Point mutations in a minibinder against a bacterial archease domain-containing protein

Target, an archease domain-containing protein from bacteria: MGFKDPDFSYIDHTADLGIVVRGGSLKELFEAAAGALTRLMIHGAPPGQERRSHLTLHGDDPADLMVRFLGEILYLFEGEHRILKGVSVDSVSSSNLSATLETVPFDEGRIEIVNEIKAVTYHGSEVAEKQGHWEARIIFDL

Starting design, a 65-residue minibinder: MEFVEAEEIRSLEDFLERFPSFRERAEPLGGVSDLDELFAGVTWTPDDGEDAPYARVRRQLERLR

Computed backbone of the complex, before any changes:
Amino acid sequence: MGFKDPDFSYIDHTADLGIVVRGGSLKELFEAAAGALTRLMIHGAPPGQERRSHLTLHGDDPADLMVRFLGEILYLFEGEHRILKGVSVDSVSSSNLSATLETVPFDEGRIEIVNEIKAVTYHGSEVAEKQGHWEARIIFDL
Amino acid sequence: MEFVEAEEIRSLEDFLERFPSFRERAEPLGGVSDLDELFAGVTWTPDDGEDAPYARVRRQLERLR
Repeated sequence: MGFKDPDFSYIDHTADLGIVVRGGSLKELFEAAAGALTRLMIHGAPPGQERRSHLTLHGDDPADLMVRFLGEILYLFEGEHRILKGVSVDSVSSSNLSATLETVPFDEGRIEIVNEIKAVTYHGSEVAEKQGHWEARIIFDL
Repeated sequence: MEFVEAEEIRSLEDFLERFPSFRERAEPLGGVSDLDELFAGVTWTPDDGEDAPYARVRRQLERLR
């Protein structure tokens, strides 16, 4: 499993953190977004026993799906003390996502926090298909 | 930033204050009082008998209802 290098870039924002993520397909877009969030949260990959879990989500539209998806990953980090090590989107449509996630536990003293992300915000987030590829604008609350 | 394991959740609003992303999920529901609705549309299936994410938090909130 693991991550491909995500194609993302920062956008100018004042107190929040914003990125644009790119993928050749909706599947690749969601996988890239997960990798980007992980890079925004921590440096490196902690060692540990991997756990594989399956996630099924429903949302109103692709932007809602993206916010929900990244929100689940953030909850794993903050609420369950697990870092995402890899992701494979098994299926995705405009309103549904099924993914397999690999996570590892972490100790605070063994990881380096990059950003303390409070939330993934729905307001200002967009997902759009452009000229043969997909882009997502994603705003994080710090 | 607070980890759920370190503090007991005392109410739904307490949970939403600690995990603001859930607040936006809850707003279409009009001030959610039903835990099934708060976690609706999300299904986790962990491998080999592990507890799903939210299992502990759901139990805590159920006890407070």

The target site includes a strand running from Arg51 to His58, a largely helical stretch from Asp64 to Glu80 that mixes charged and hydrophobic side chains, and the segment from Glu116 to Tyr122 with nearby Asp141. All structures and changes in binding described here are computed, and none has been confirmed by measurement. The starting design has no reliable predicted placement on the target. Each trial makes one mutation in the best design so far, and only improvements are carried forward.

Trial 1. Ser21 to Glu adds a negative charge to the binder's second helix, where the serine has no assignable contacts. The mutation is predicted to disfavor binding. The variant cannot be placed reliably either, so there is no structural explanation.

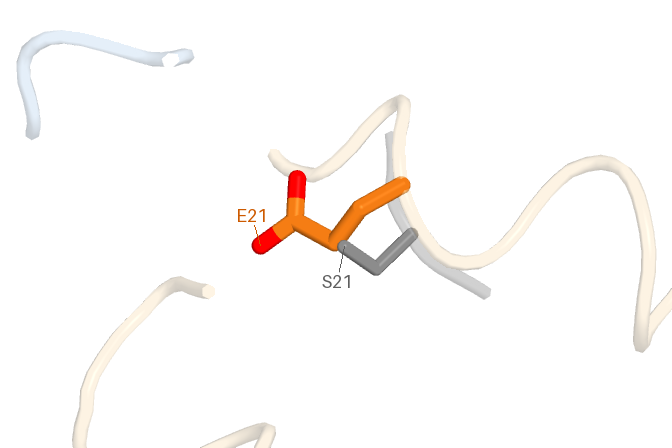
Ser21 to Glu, with the old side chain gray and the new one orange; target residues, blue in close-ups, are too distant to appear here. Here and below, any dashes link polar atoms that lie close in one sampled model; the text goes by what most predictions agree on, which may be fewer bonds.

Trial 2. Met1 to Lys puts a charged side chain in place of the binder's hydrophobic first residue, whose partners are unknown at this stage. Against the starting design, the variant loses on predicted affinity. Its position remains uncertain, and the cause of the loss is open.

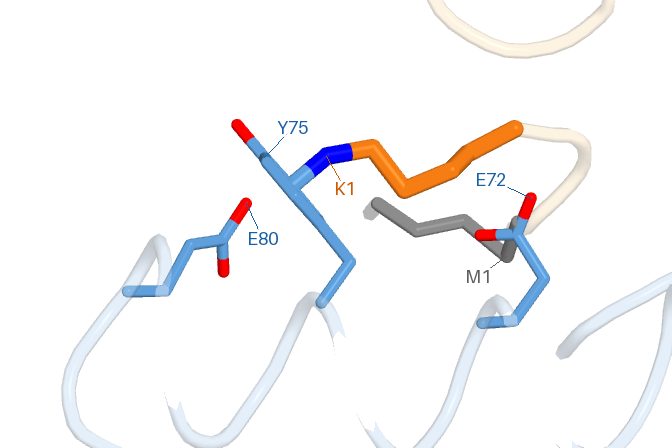
Met1 to Lys, shown with target Glu72, Tyr75 and Glu80.

Trial 3. Pro20 to Ile exchanges a rigid ring in the second helix, again without known contacts, for a branched side chain. Were the binder to take on this mutation, the expected result would be a loss of binding. No dependable complex emerges. The backbone restraint of proline may help shape the helix.

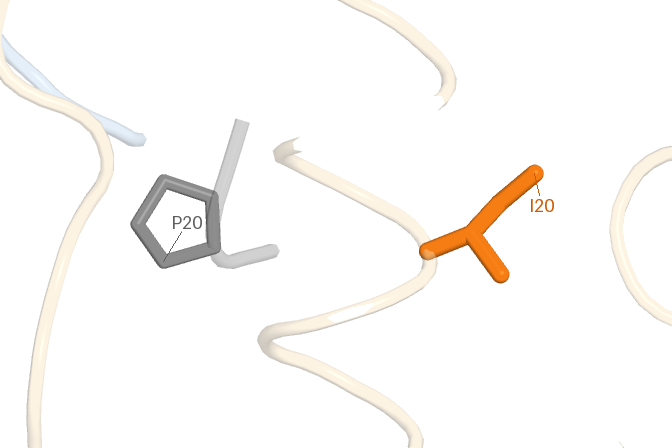
Pro20 to Ile, with no target residue near enough to draw.

Trial 4. Glu24 to Lys reverses a charge in the second helix, where the glutamate has no defined partner. The mutation is predicted to enhance affinity and is carried forward. The binder now has a credible placement, with Lys24 lying against target Thr121 and Tyr122 and forming a salt bridge to Asp141. A glutamate here would probably repel that aspartate, so the gain may come from removing the negative charge as much as from anything lysine adds.

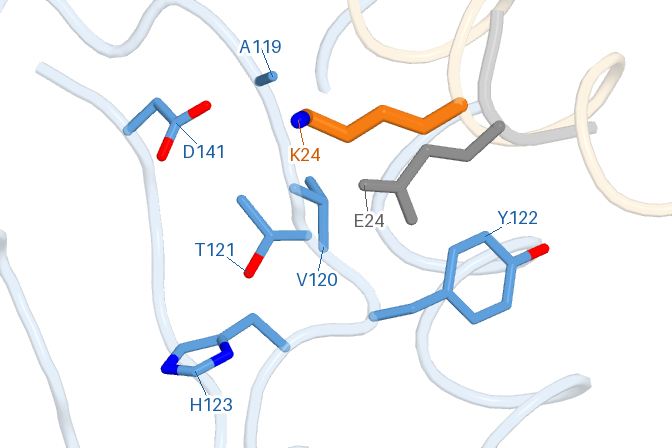
Glu24 to Lys, shown with target Ala119 through His123 and Asp141.

Trial 5. Arg25 to Asp reverses the neighboring charge. The arginine forms a salt bridge with target Glu72 and rests against target Arg68 despite their like charges. This mutation disfavors binding in the prediction, and the variant has no clear placement. Aspartate might seem a better partner for Arg68, but it is short and probably unwelcome near the acidic Glu72.

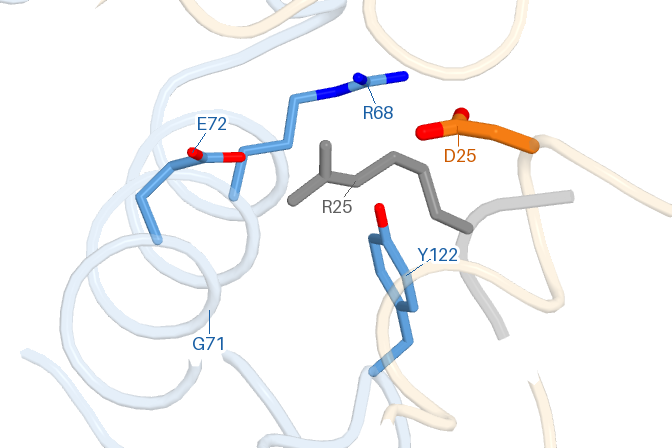
Arg25 to Asp, overlaid on the earlier complex with target Arg68, Glu72 and Tyr122.

Trial 6. Ala40 to Gly removes a methyl group from a binder loop residue that only grazes target Arg68. Against the best design so far, the variant loses on computed affinity. Its docking becomes uncertain. So light a contact hardly explains the loss, and added loop flexibility is a more plausible cause.

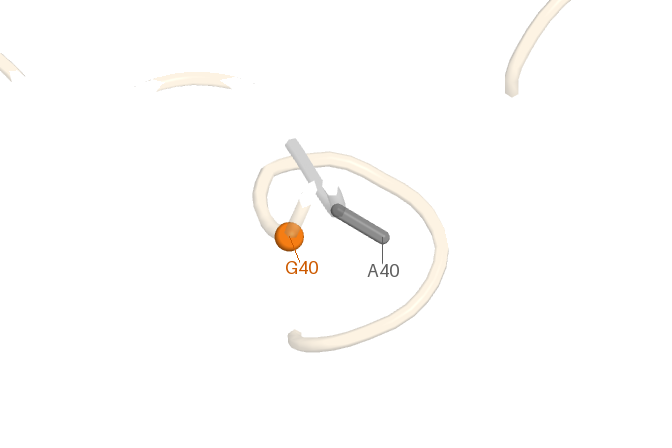
Ala40 to Gly, with no target residue within drawing range.

Trial 7. Asp51 to Met makes a binder loop position hydrophobic. The aspartate has no persistent contact with the target. Adopting methionine would be expected to weaken binding, and the modelled complex is no longer well defined. Contacts do not explain this, although aspartate may help the loop hold its shape in water.

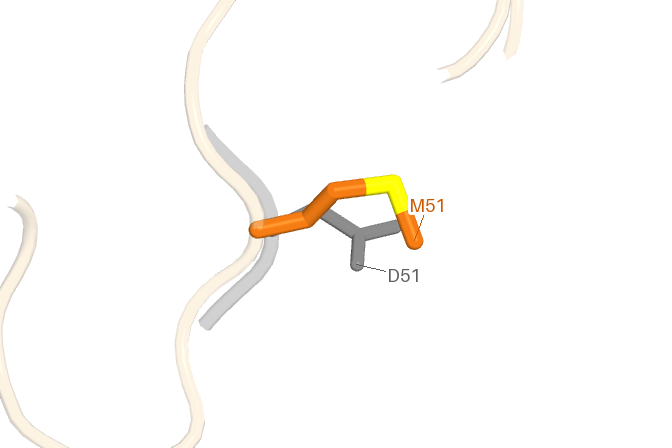
Asp51 to Met, with no target residue close enough to show.

Trial 8. Pro20 to Leu alters a residue that now sits at the edge of contact with target Lys118 and Ala119. The mutation is predicted to reduce affinity sharply, and the binder loses its defined placement. Both isoleucine and leucine do worse than proline, which suggests that a compact, constrained residue matters more here than extra hydrophobic surface.

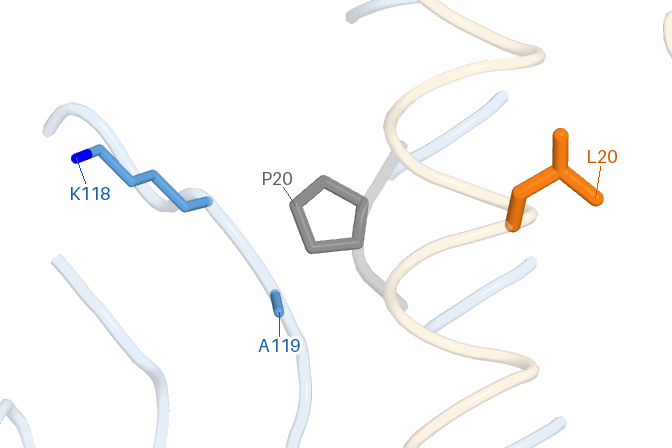
Pro20 to Leu, overlaid on the earlier complex with target Lys118 and Ala119.

Trial 9. Asp47 to Gly removes a side chain just beyond the binder's strand. The aspartate lies against target Arg52, and their backbones share a hydrogen bond. The change is computed to disfavor binding and leaves the docking unresolved. Glycine could make the same backbone bond, so the loss likely reflects missing side-chain packing or a looser loop.

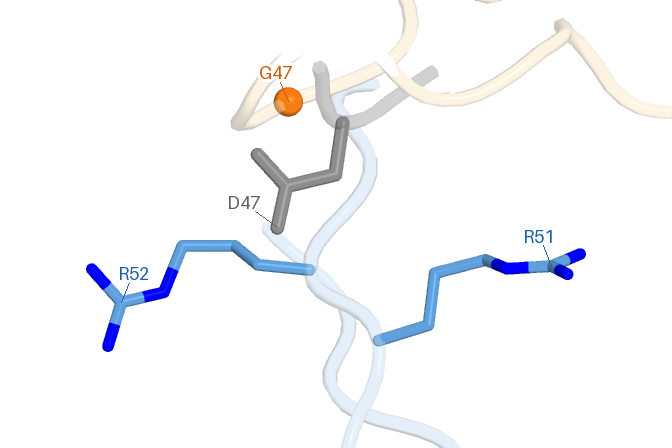
Asp47 to Gly, shown with target Arg51 and Arg52.

Trial 10. Thr45 to Tyr places a large aromatic ring on the binder's strand, where threonine pairs backbone to backbone with target His54. Against the best design so far, the variant loses heavily on predicted affinity. No trustworthy arrangement is found. Small, beta-branched threonine suits a strand, and tyrosine may be too bulky to let the two backbones meet.

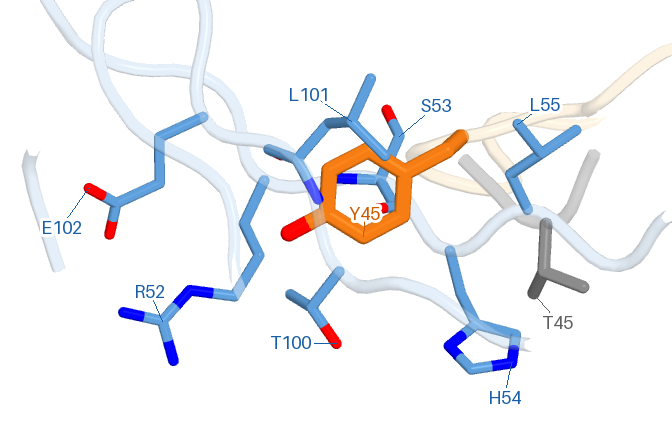
Thr45 to Tyr, overlaid on the earlier complex with target Arg52 through Leu55 and Thr100 through Glu102.

Trial 11. Gly41 to Pro stiffens the loop leading into the binder's strand. The glycine makes a main-chain hydrogen bond with target His58. Were the binder to take on proline, predicted binding would be about the same, so the mutation is not kept. Pro41 only brushes target Thr56, Leu57, His58 and Arg68, and the backbone bonds to target His58 and Arg52 disappear. Meanwhile binder Met1, Phe3 and Val4 gain contacts with target Phe77, Glu78 and His81, respectively, which may offset those losses.

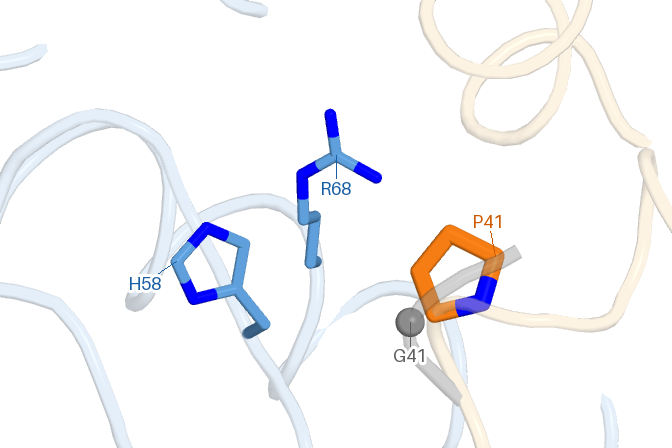
Gly41 to Pro, shown with target His58 and Arg68.

Trial 12. Phe19 to Tyr adds a hydroxyl to a binder loop residue that rests on target Tyr75, Glu78 and Gly79. The mutation is predicted to be affinity-neutral, and phenylalanine stays. Tyrosine touches the same residues, suggesting that the shared ring does the work and the hydroxyl adds little.

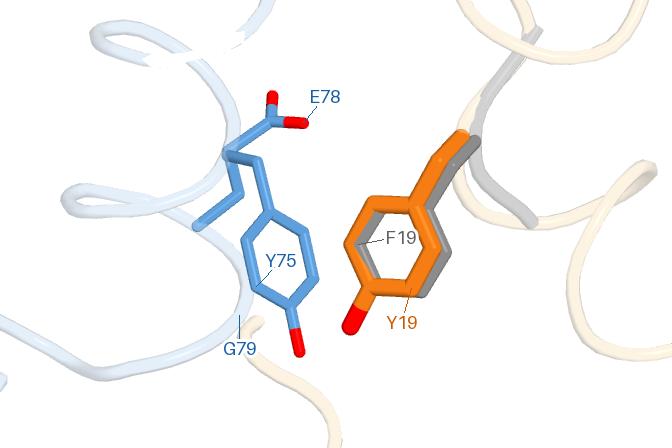
Phe19 to Tyr, shown with target Tyr75, Glu78 and Gly79.

Trial 13. Pro53 to Lys puts a long, charged side chain in a binder loop, where proline sits against target Leu76. The mutation strongly disfavors modelled binding, and the variant cannot be positioned with confidence. Proline probably both sets the path of the loop and offers the leucine a compact nonpolar surface.

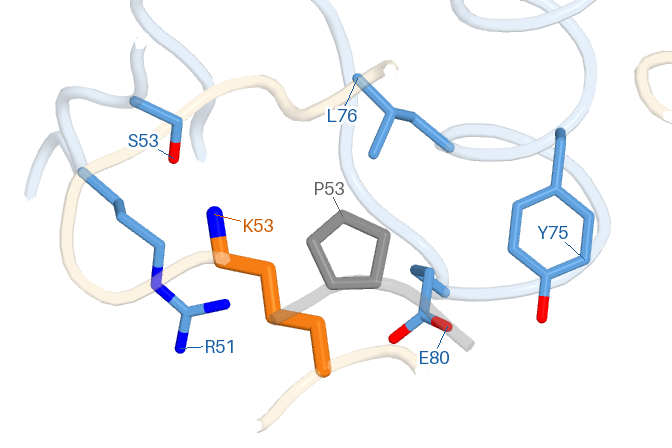
Pro53 to Lys, overlaid on the earlier complex with target Arg51, Tyr75, Leu76 and Glu80.

Trial 14. Pro28 to Lys changes a second-helix residue that has no lasting target contact. Against the best design so far, the variant wins on predicted affinity by a wide margin, and Lys28 is carried forward with Lys24. The new lysine makes only glancing contact with target Asp60, Asp64 and Tyr122. Elsewhere, binder Arg25 moves its salt bridge from target Glu72 to Asp64, binder Phe3 settles against target Glu78, and the backbone of binder Val4 hydrogen-bonds to target His81. Attraction to the aspartates may contribute, as may a more regular helix without proline, but this trial cannot separate the two.

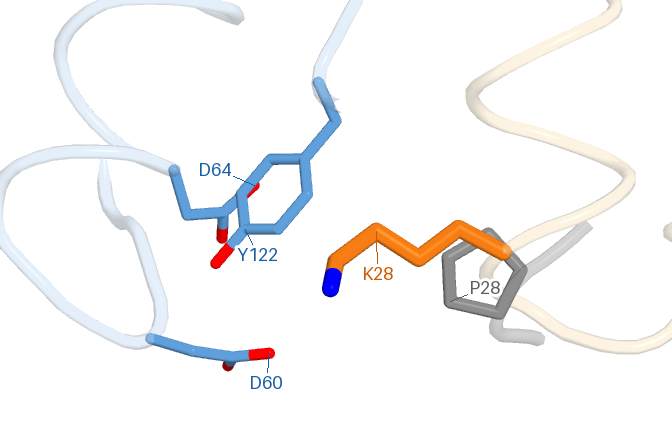
Pro28 to Lys, shown with target Asp60, Asp64 and Tyr122.

Trial 15. Pro53 to Tyr enlarges the loop residue that now contacts both Leu76 and Glu80 of the target. Taking on tyrosine would bring a predicted loss of binding. Tyr53 lies against target Tyr75 and Gly79 and makes a backbone hydrogen bond to Glu80, while binder Pro20, Arg25 and Leu38 also gain contacts. However, binder Phe3 leaves target Phe77, and Val4 loses its hydrogen bonds to target Glu78 and His81. Replacing the compact proline seems to shift the binder at the expense of its N-terminal contacts.

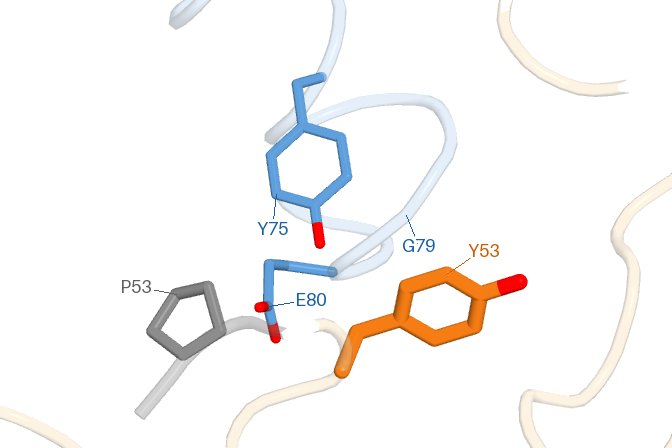
Pro53 to Tyr, shown in the variant's complex with target Tyr75, Gly79 and Glu80.

Trial 16. Lys24 to Met removes a charge while keeping a long side chain. The lysine contacts target Ala119 and Thr121 and pairs with Asp141. The mutation is computed to be affinity-neutral, and lysine is retained. Met24 lies against target Thr121 and Tyr122 with no salt bridge. That bridge thus appears dispensable, and the gain in trial 4 more likely reflects the removal of glutamate.

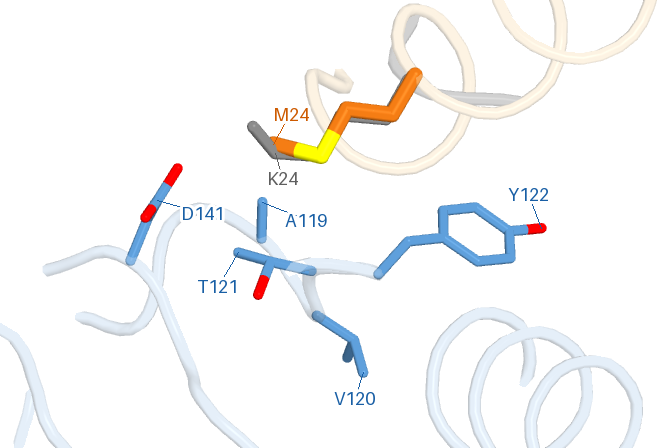
Lys24 to Met, shown with target Ala119 through Tyr122 and Asp141.

Trial 17. Leu38 to Ile moves a side-chain branch closer to the backbone in the binder's third helix, where leucine just reaches target Arg68. The mutation is predicted to disfavor binding. Ile38 gains a backbone hydrogen bond to Arg68, but binder Trp44 loses its packing against target His54. Beta-branched residues suit helices less well, and a local adjustment may spread to the binder's strand.

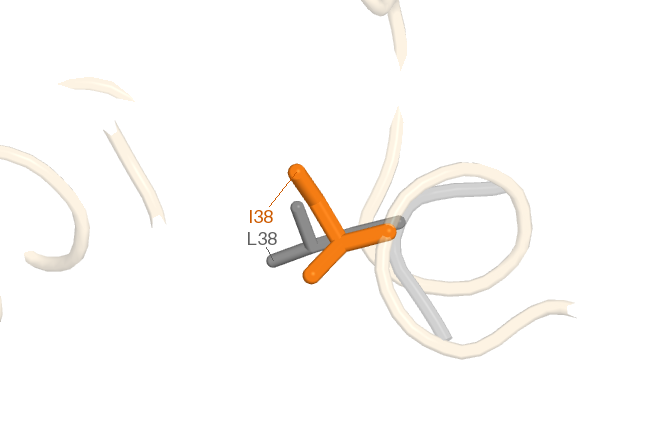
Leu38 to Ile, with no target residue near enough to appear.

Trial 18. Glu2 to His replaces an acidic residue near the binder's N terminus that lightly touches target Glu78. Against the best design so far, the variant loses on expected affinity. His2 has no consistent partner, and binder Pro53 loses contact with target Glu80. Removing a like charge might have been expected to help, and the local contacts do not explain the loss.

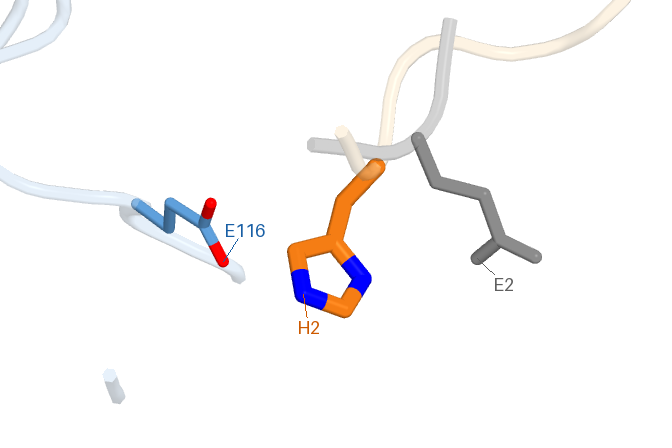
Glu2 to His, shown with target Glu116.

The best design overall carries Glu24 to Lys and Pro28 to Lys. It is predicted to bind far better than the starting design, and its interface is modelled with confidence.

Final design: MEFVEAEEIRSLEDFLERFPSFRKRAEKLGGVSDLDELFAGVTWTPDDGEDAPYARVRRQLERLR

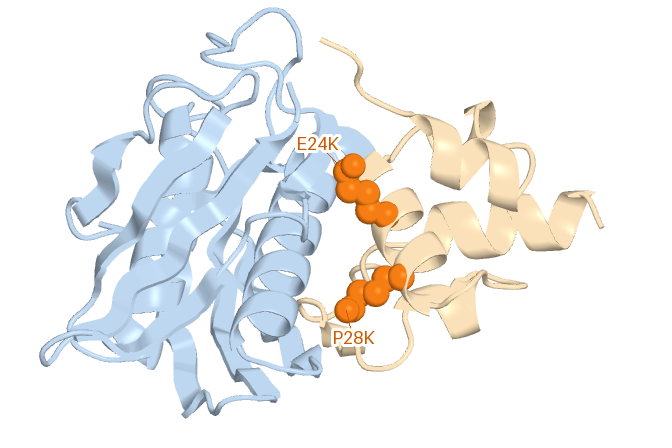
The whole final complex, with the target pale blue, the binder pale orange, and the mutated side chains Lys24 and Lys28 as orange spheres.

The predictions favor a second helix that presents long, non-acidic side chains to the target's Asp60, Asp64 and Asp141. Lysine and methionine serve about equally at binder position 24, arginine is preferred to aspartate at 25, and lysine is much preferred to proline at 28.

The favored model also pairs the backbone of binder Gly41, Thr43, Thr45 and Asp47 with target His58, Thr56, His54 and Arg52. Aromatic side chains supply much of the packing: binder Trp44 meets target Leu55, Leu76 and Leu101, while binder Phe15, Phe19, Phe22 and Tyr54 gather around target Tyr75. At the binder's N terminus, Met1 and Phe3 cover target Phe77 and Glu78, and Val4 adds backbone hydrogen bonds. Among these aromatic positions only 19 is tested, and it accepts phenylalanine or tyrosine.

The predictions argue against acidic residues at binder positions 24 and 25, a bulky ring at 45, glycine at 40 or 47, and larger residues in place of Pro20 or Pro53. They also favor keeping Glu2, Leu38 and Asp51 over the replacements tried, so a binder residue with little direct contact is not necessarily free to change.